# Designing a minibinder for a Myxococcus DUF4031 protein

The target is a DUF4031 domain-containing protein from Myxococcus.

Target sequence: MTVYVDQLVPHPPPKDPATRRAGARHGHRWCHLLCDPDGEAELHAMAARIGLKREWFQAPPNASKPHYDLTPPVRADALAWGAVELERDGLRAYFARWNEHLAQRSAQR

Starting binder: QSKYYEELEVTFDVSYKGKTSRLSARAQMDKKKYKVKLLIKAKLDGKEIDEKTAAIFMWEIKFEMDLKLQ

In silico complex, binder last:
Amino acid sequence: MTVYVDQLVPHPPPKDPATRRAGARHGHRWCHLLCDPDGEAELHAMAARIGLKREWFQAPPNASKPHYDLTPPVRADALAWGAVELERDGLRAYFARWNEHLAQRSAQR
Amino acid sequence: QSKYYEELEVTFDVSYKGKTSRLSARAQMDKKKYKVKLLIKAKLDGKEIDEKTAAIFMWEIKFEMDLKLQ
Repeated sequence: MTVYVDQLVPHPPPKDPATRRAGARHGHRWCHLLCDPDGEAELHAMAARIGLKREWFQAPPNASKPHYDLTPPVRADALAWGAVELERDGLRAYFARWNEHLAQRSAQR
Repeated sequence: QSKYYEELEVTFDVSYKGKTSRLSARAQMDKKKYKVKLLIKAKLDGKEIDEKTAAIFMWEIKFEMDLKLQ
């Protein structure tokens, strides 16, 4: 199972204080640590490895997809531990997999 | 126009139910930093979609709007 990181963009400060303080030092840019629909266990294992707390995890209903928020140094740590970087094309494929998964759930009868 | 919110519109292709569709979305974005305050309207291939369906695409919508704010 693969864990991903997306691109650093400006976005709302994360809820966790340590990530928020670190993001302030790095120009308020964050990205996400992501998984595929069946990959939450691997997501949590990577998060623990790079020092994130489980309570910082965000998922439905509070977010549309499971993830953690990353600062630039923590993003670098995730990459060093084998996370796969998603650029535009990889991110489109990631969204396509999630769109199909979520569509199947909304179509159940 | 609002000093707290900016209204943005994005249009982009999405994969959905095995095909490529054209999604458009209009939303108010928080000017302080980069969050969707309110999704006003979303359309898929020109047809308005409900909140449940729009929620599937919310991350793609937010990603595209964040790019516009850069």

All structures and outcomes here are computed predictions, not experimental measurements.

## The binder's loops and first strand

What happens with K to A at position 17, K to T at 33 and L to Y at 67? K17 rests against target A103, while K33 only grazes target H11 and P12, and L67 grazes R88. The combination is predicted to be advantageous and becomes the incumbent. Y67 packs against R88 and hydrogen-bonds to it, whereas A17 and T33 make only faint contact. The tyrosine is a plausible cause, though no mutation is tested alone.

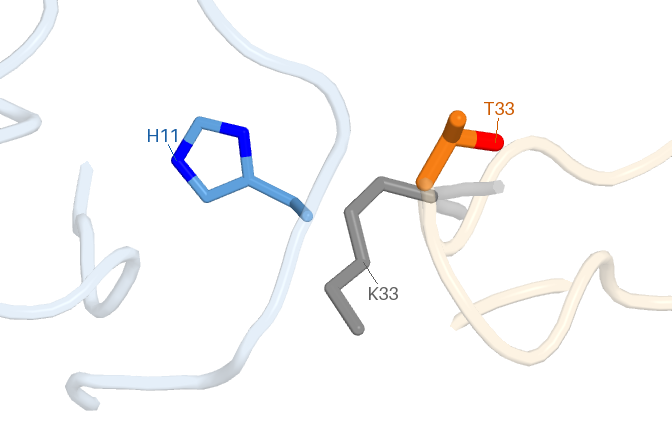
K to T at position 33 near target H11, with the old side chain gray, the new one orange and the target blue. Here and below, any dashes link polar atoms that lie close in one sampled model; only those that persist from model to model count as bonds in the text.

How about S to N at position 15? The serine lies against target A96, with a backbone hydrogen bond to N99. This design is a poorer predicted binder. Asparagine keeps both contacts, so they do not explain the decline.

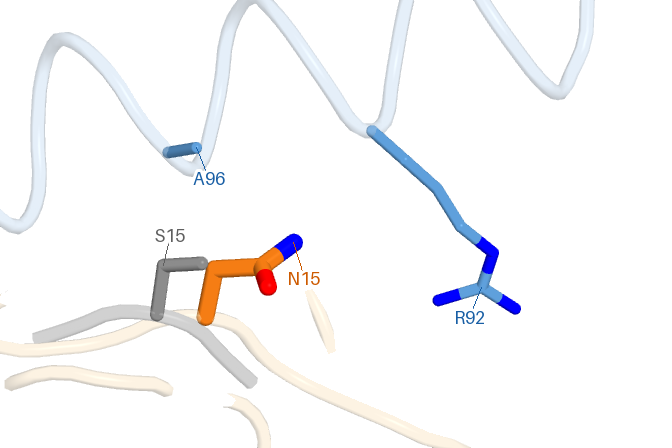
S to N at position 15, with target R92 and A96.

## The helix and its neighbors

What comes of K to Q at position 35 with E to L at 60? K35 leans on target P12, and E60 packs against target F95 and hydrogen-bonds to N99. The pair is predicted to be severely damaging, and the model finds no reliable binding arrangement. Leucine's lack of a polar tip may matter, but the two effects cannot be separated.

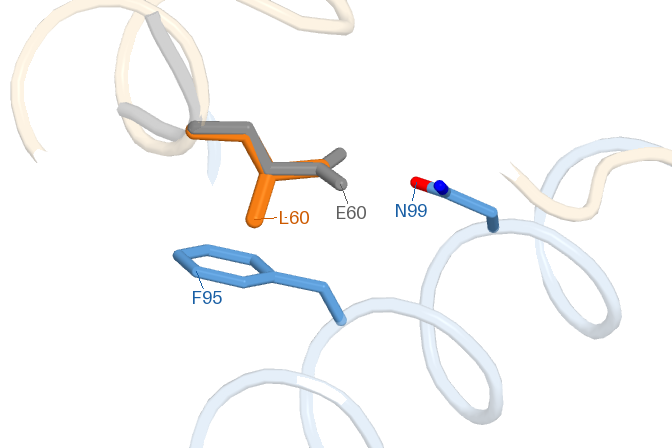
E to L at position 60, laid onto the earlier pose, with target F95 and N99.

And F to Y at position 57, where the incumbent's ring only brushes target N99? The added hydroxyl is expected to reduce affinity. Y57 remains just as marginal, but binder W59 loses contact with target H32, so the effect may be indirect.

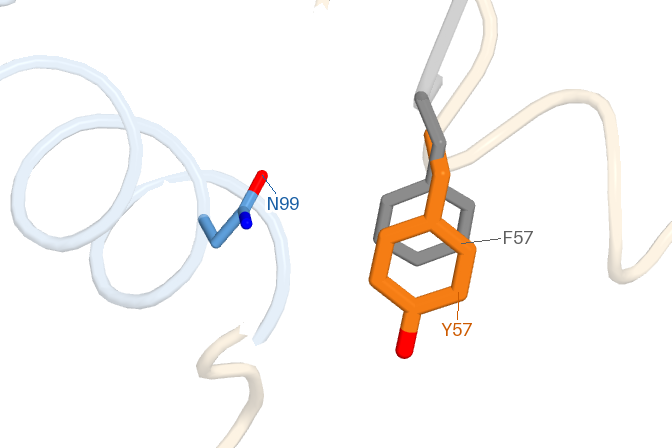
F to Y at position 57, beside target N99.

What does E to Y at position 60 do to the glutamate's contacts with target F95 and N99? The design is less likely to bind, by the model. Tyrosine packs against F95 and R92 without bonding to N99, and binder Y16 also loses its N99 packing. The site may prefer something nearer glutamate in shape and polarity.

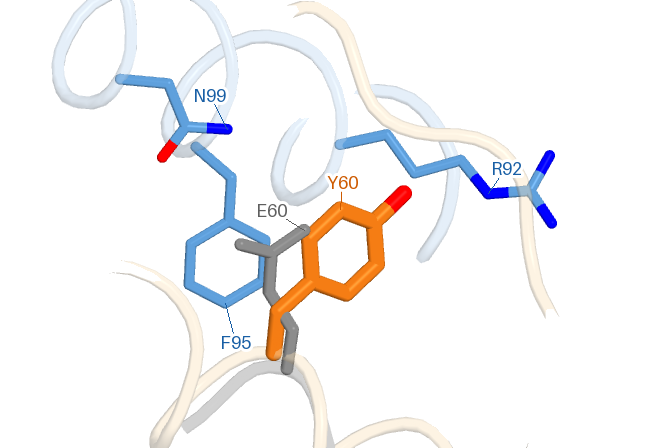
E to Y at position 60, with target R92, F95 and N99.

How does the binder respond to Y to G at position 34 and K to E at 35? The original residues cover the target loop at P10, H11 and P12. The mutations are predicted to be tolerated, with no real change, and the incumbent stays. G34 just skims H11 and E35 has no lasting contact, suggesting that this packing contributes little.

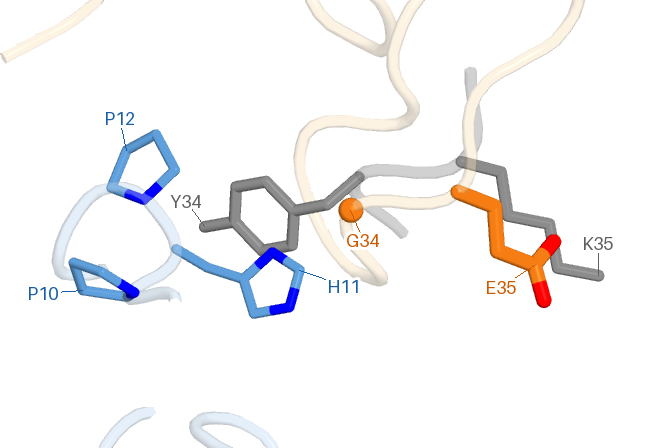
Y to G at position 34 and K to E at 35, with target P10, H11 and P12.

What about E to M at position 60 with D to E at 66? E60 engages target F95 and N99, while D66 hardly reaches target V9. Together they are expected to reduce affinity sharply, and no dependable pose emerges. Methionine, like leucine, removes the polar end of residue 60, a likely but unisolated cause.

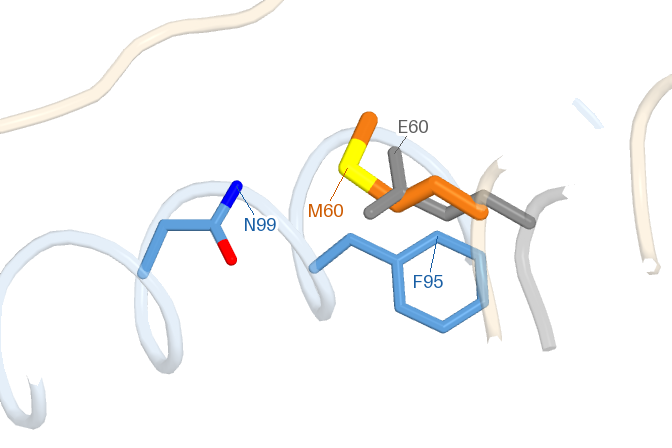
E to M at position 60, with target F95 and N99.

Where do A to V at position 17, T to M at 33 and W to L at 59 lead? A17 and T33 touch the target only lightly, while W59 nestles among target H32, L34, H67 and F95. The result is a far poorer predicted binder, which the model cannot place with confidence. Leucine is probably too small to replace the indole ring, although the other mutations could contribute.

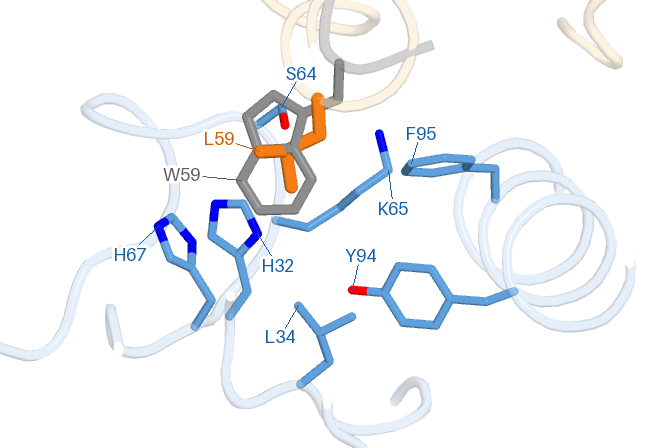
W to L at position 59, with target residues including H32, L34, H67 and F95.

What follows from K to H at position 35, F to S at 57 and F to E at 63? K35 contacts target P12, F57 grazes N99, and F63 sits against R88 and L91. By the model, this design is much less likely to bind, and its position is unresolved. A charge beside hydrophobic L91 could be costly, as could losing both phenyl rings.

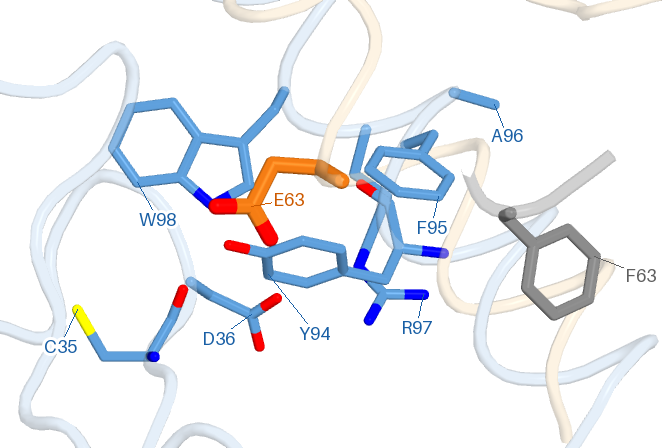
F to E at position 63, laid onto the earlier pose, with target residues including Y94, F95 and A96.

## The first strand beside the target helix

How does S to P at position 15 play out, given the serine's packing on target A96 and backbone bond to N99? It is predicted to be damaging. The A96 contact survives and binder W59 gains target K65, but the N99 bond disappears, along with binder Y16's packing on N99 and G18's backbone bond to target E100. Proline's rigid ring and missing backbone NH probably disturb the strand.

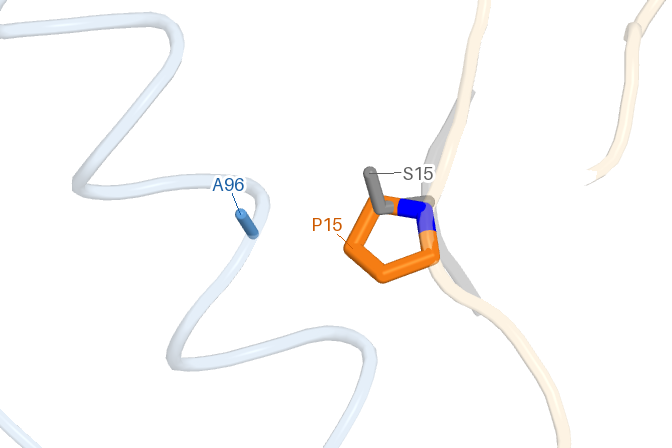
S to P at position 15, against target A96.

## The helix face toward R88 and F95

What is the effect of Y to D at position 34, E to Q at 64 and Y to F at 67? Y34 lies on target P10 and H11, E64 forms a salt bridge with R92, and Y67 packs and hydrogen-bonds with R88. The design is a poorer predicted binder and adopts a different pose. D34 and Q64 have no stable contacts, while F67 packs against R88 and R92 without a hydrogen bond. Losing the polar links to these arginines may be responsible.

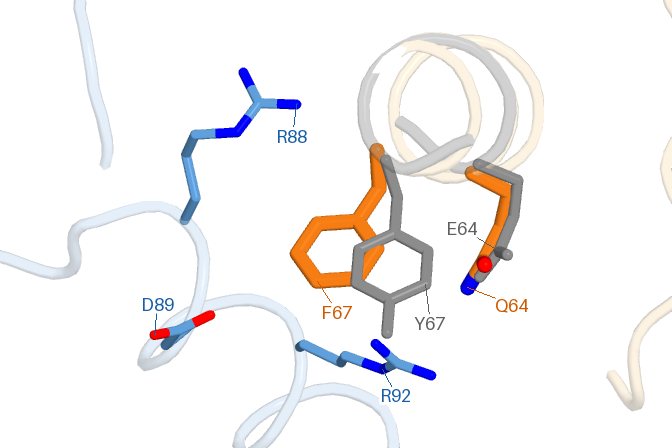
Y to F at position 67 and E to Q at 64, with the old binder laid onto the new pose near target R88, D89 and R92.

What if the only mutation is W to Y at position 59, the residue touching target H32, L34, H67 and F95? This is expected to reduce affinity. Tyrosine keeps F95 and picks up K65 but loses the others. The pocket seems to need tryptophan's broad double ring.

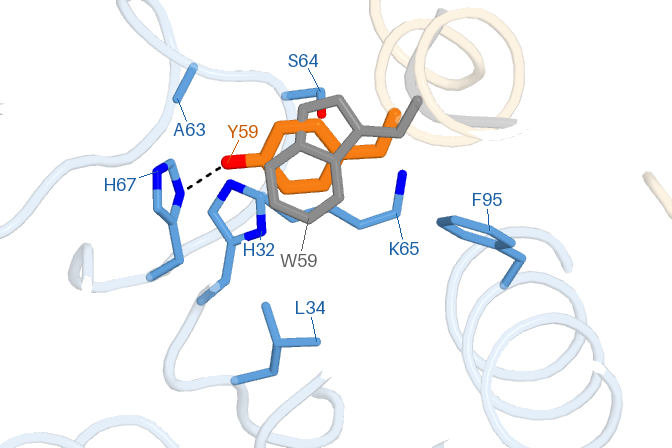
W to Y at position 59, with target residues including H32, L34, K65, H67 and F95.

How do S to Q at position 15, Y to K at 34 and F to V at 63 fare? S15 contacts target A96 and N99, Y34 contacts P10 and H11, and F63 contacts R88 and L91. Predicted affinity is about the same, so the incumbent stands. Q15 preserves serine's contacts, K34 only skims P10, and binder W59 trades target H67 for K65. V63 packs against L91 and F95, hinting that a smaller hydrophobic residue can serve here.

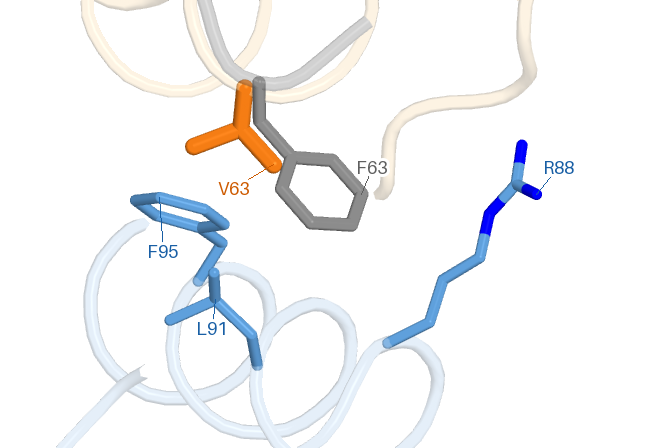
F to V at position 63, with target R88, L91 and F95.

And F to V at position 57 with E to K at 60? F57 brushes target N99, while E60 bonds to it and rests on F95. The pair is predicted to be highly damaging, leaving no convincing complex. Reversing the charge near target R92 could cause repulsion, though the valine may share the blame.

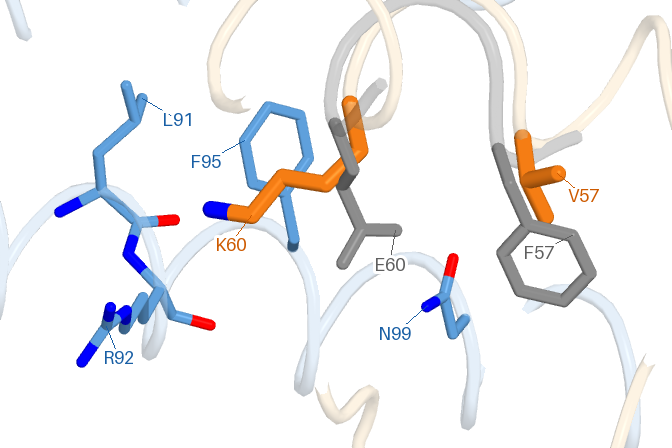
E to K at position 60 and F to V at 57, laid onto the earlier pose, with target L91, R92, F95 and N99.

## The patch around N99 and the P10 loop

What happens with Y to W at position 16 and E to Q at 60? Y16 packs against target N99 and A103, and E60 contacts F95 and N99. This design is more likely to bind, by the model, and takes over as the incumbent. W16 additionally reaches target L102, while Q60 keeps F95 but not the N99 hydrogen bond. Binder W59 and K62 gain packing on target K65 and H11, respectively. A larger ring and glutamine's similarity to glutamate may both help, but neither is isolated.

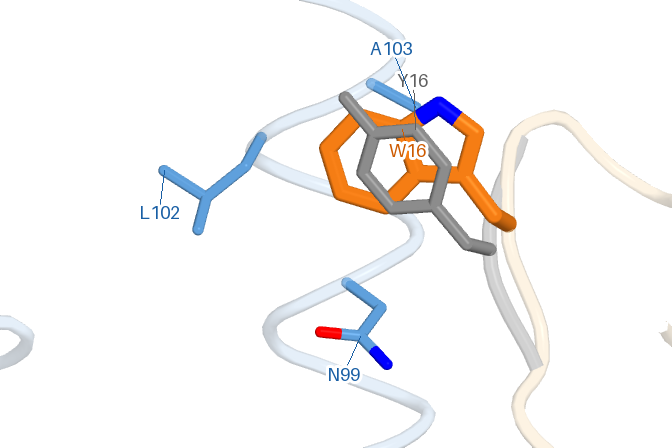
Y to W at position 16, with target N99, L102 and A103.

What about V to T at position 14, where valine scarcely meets target N99? The mutation is expected to enhance affinity and is carried forward. Threonine has a similar shape, and its hydroxyl likely helps by hydrogen-bonding to N99. Binder S15's backbone bond shifts from N99 to target E100, and W16 lets go of L102. Binder I56 now packs on L102 and makes a backbone bond to target K65.

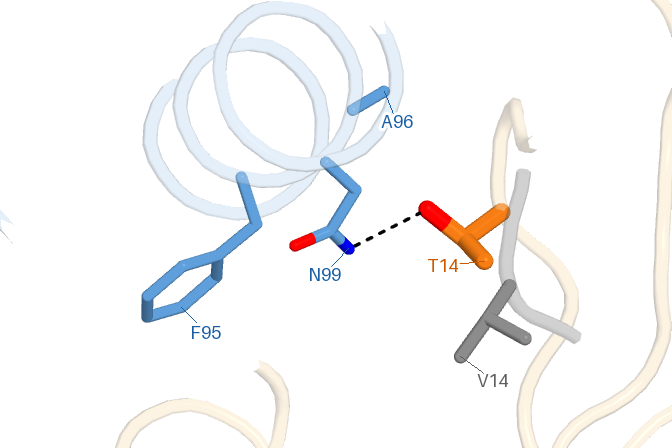
V to T at position 14, with target F95, A96 and N99.

What do E to P at position 6 and Y to R at 34 bring? E6 has no persistent target contact, and Y34 rests on target P10 and H11. The design is a poorer predicted binder. R34 keeps that packing, but binder K62 loses a hydrogen bond to P10's backbone and F63 loses target R92. Since position 34 has accepted other substitutions, proline distorting the first strand is a reasonable suspect.

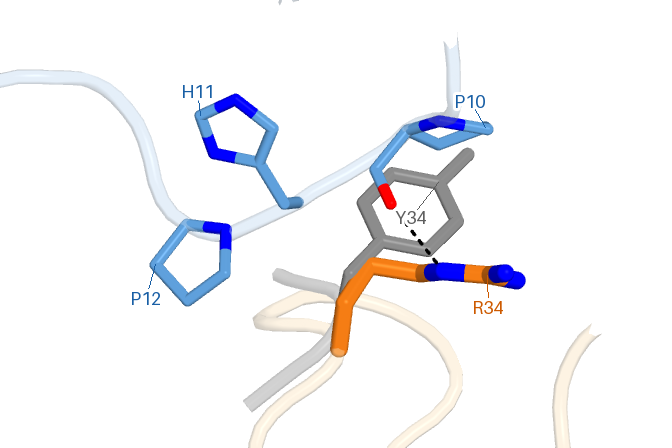
Y to R at position 34, with target P10, H11 and P12.

How about W to I at position 16 with I to Q at 56? W16 packs on target N99 and A103 and I56 on L102, with backbone bonds to E100 and K65, respectively. The model rates this design less likely to bind. Q56 retains its contacts, but I16 loses N99, and binder S15 leaves target A96 while gaining a hydrogen bond to E100. A smaller residue at 16 or a polar one against L102 could account for it.

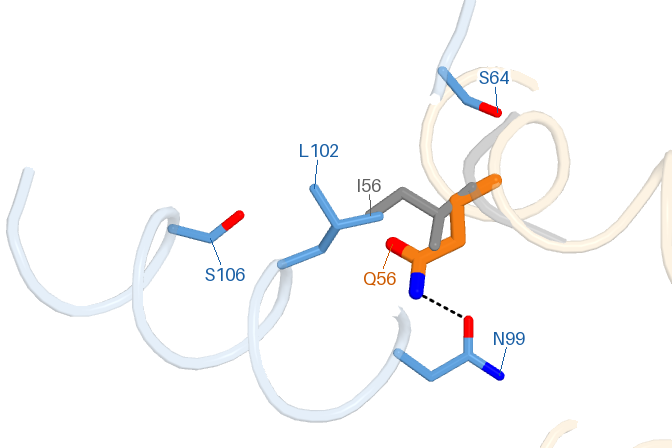
W to I at position 16 accompanies I to Q at 56, of which only the latter is shown, with target S64, N99, L102 and S106.

## What the target wants

The best design is a far better predicted binder than the start, with a confidently modelled interface. It carries T14, W16, A17, T33, Q60 and Y67.

Final binder: QSKYYEELEVTFDTSWAGKTSRLSARAQMDKKTYKVKLLIKAKLDGKEIDEKTAAIFMWQIKFEMDYKLQ

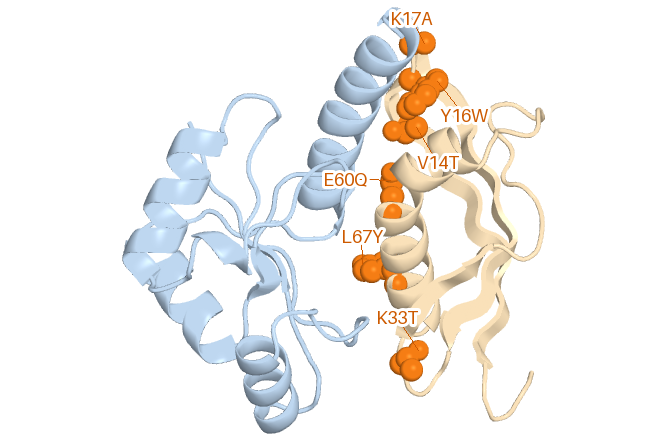
The final complex, with the target pale blue, the binder pale orange and the mutated side chains as orange spheres.

The predictions favor tryptophan at binder position 59, filling the pocket of target H32, L34, K65, H67 and F95. Around target N99 they favor polar partners: T14 and Q60 both hydrogen-bond to it in the final model. Alongside, they favor a large aromatic at 16, F57, and a strand and loop at 15–18 whose backbone can bond to target E100.

Along the binder helix, the predictions lean toward hydrophobic residues at 56 and 63, facing target L102 and L91. They also favor E64 opposite target R92 and Y67 opposite R88, although the evidence for all these helix positions comes from combined mutations. Positions 34 and 35 appear more forgiving.

Designs score worse with smaller side chains at 59, with leucine, methionine, tyrosine or lysine at 60, with tyrosine at 57 or asparagine at 15, and with proline in the first strand.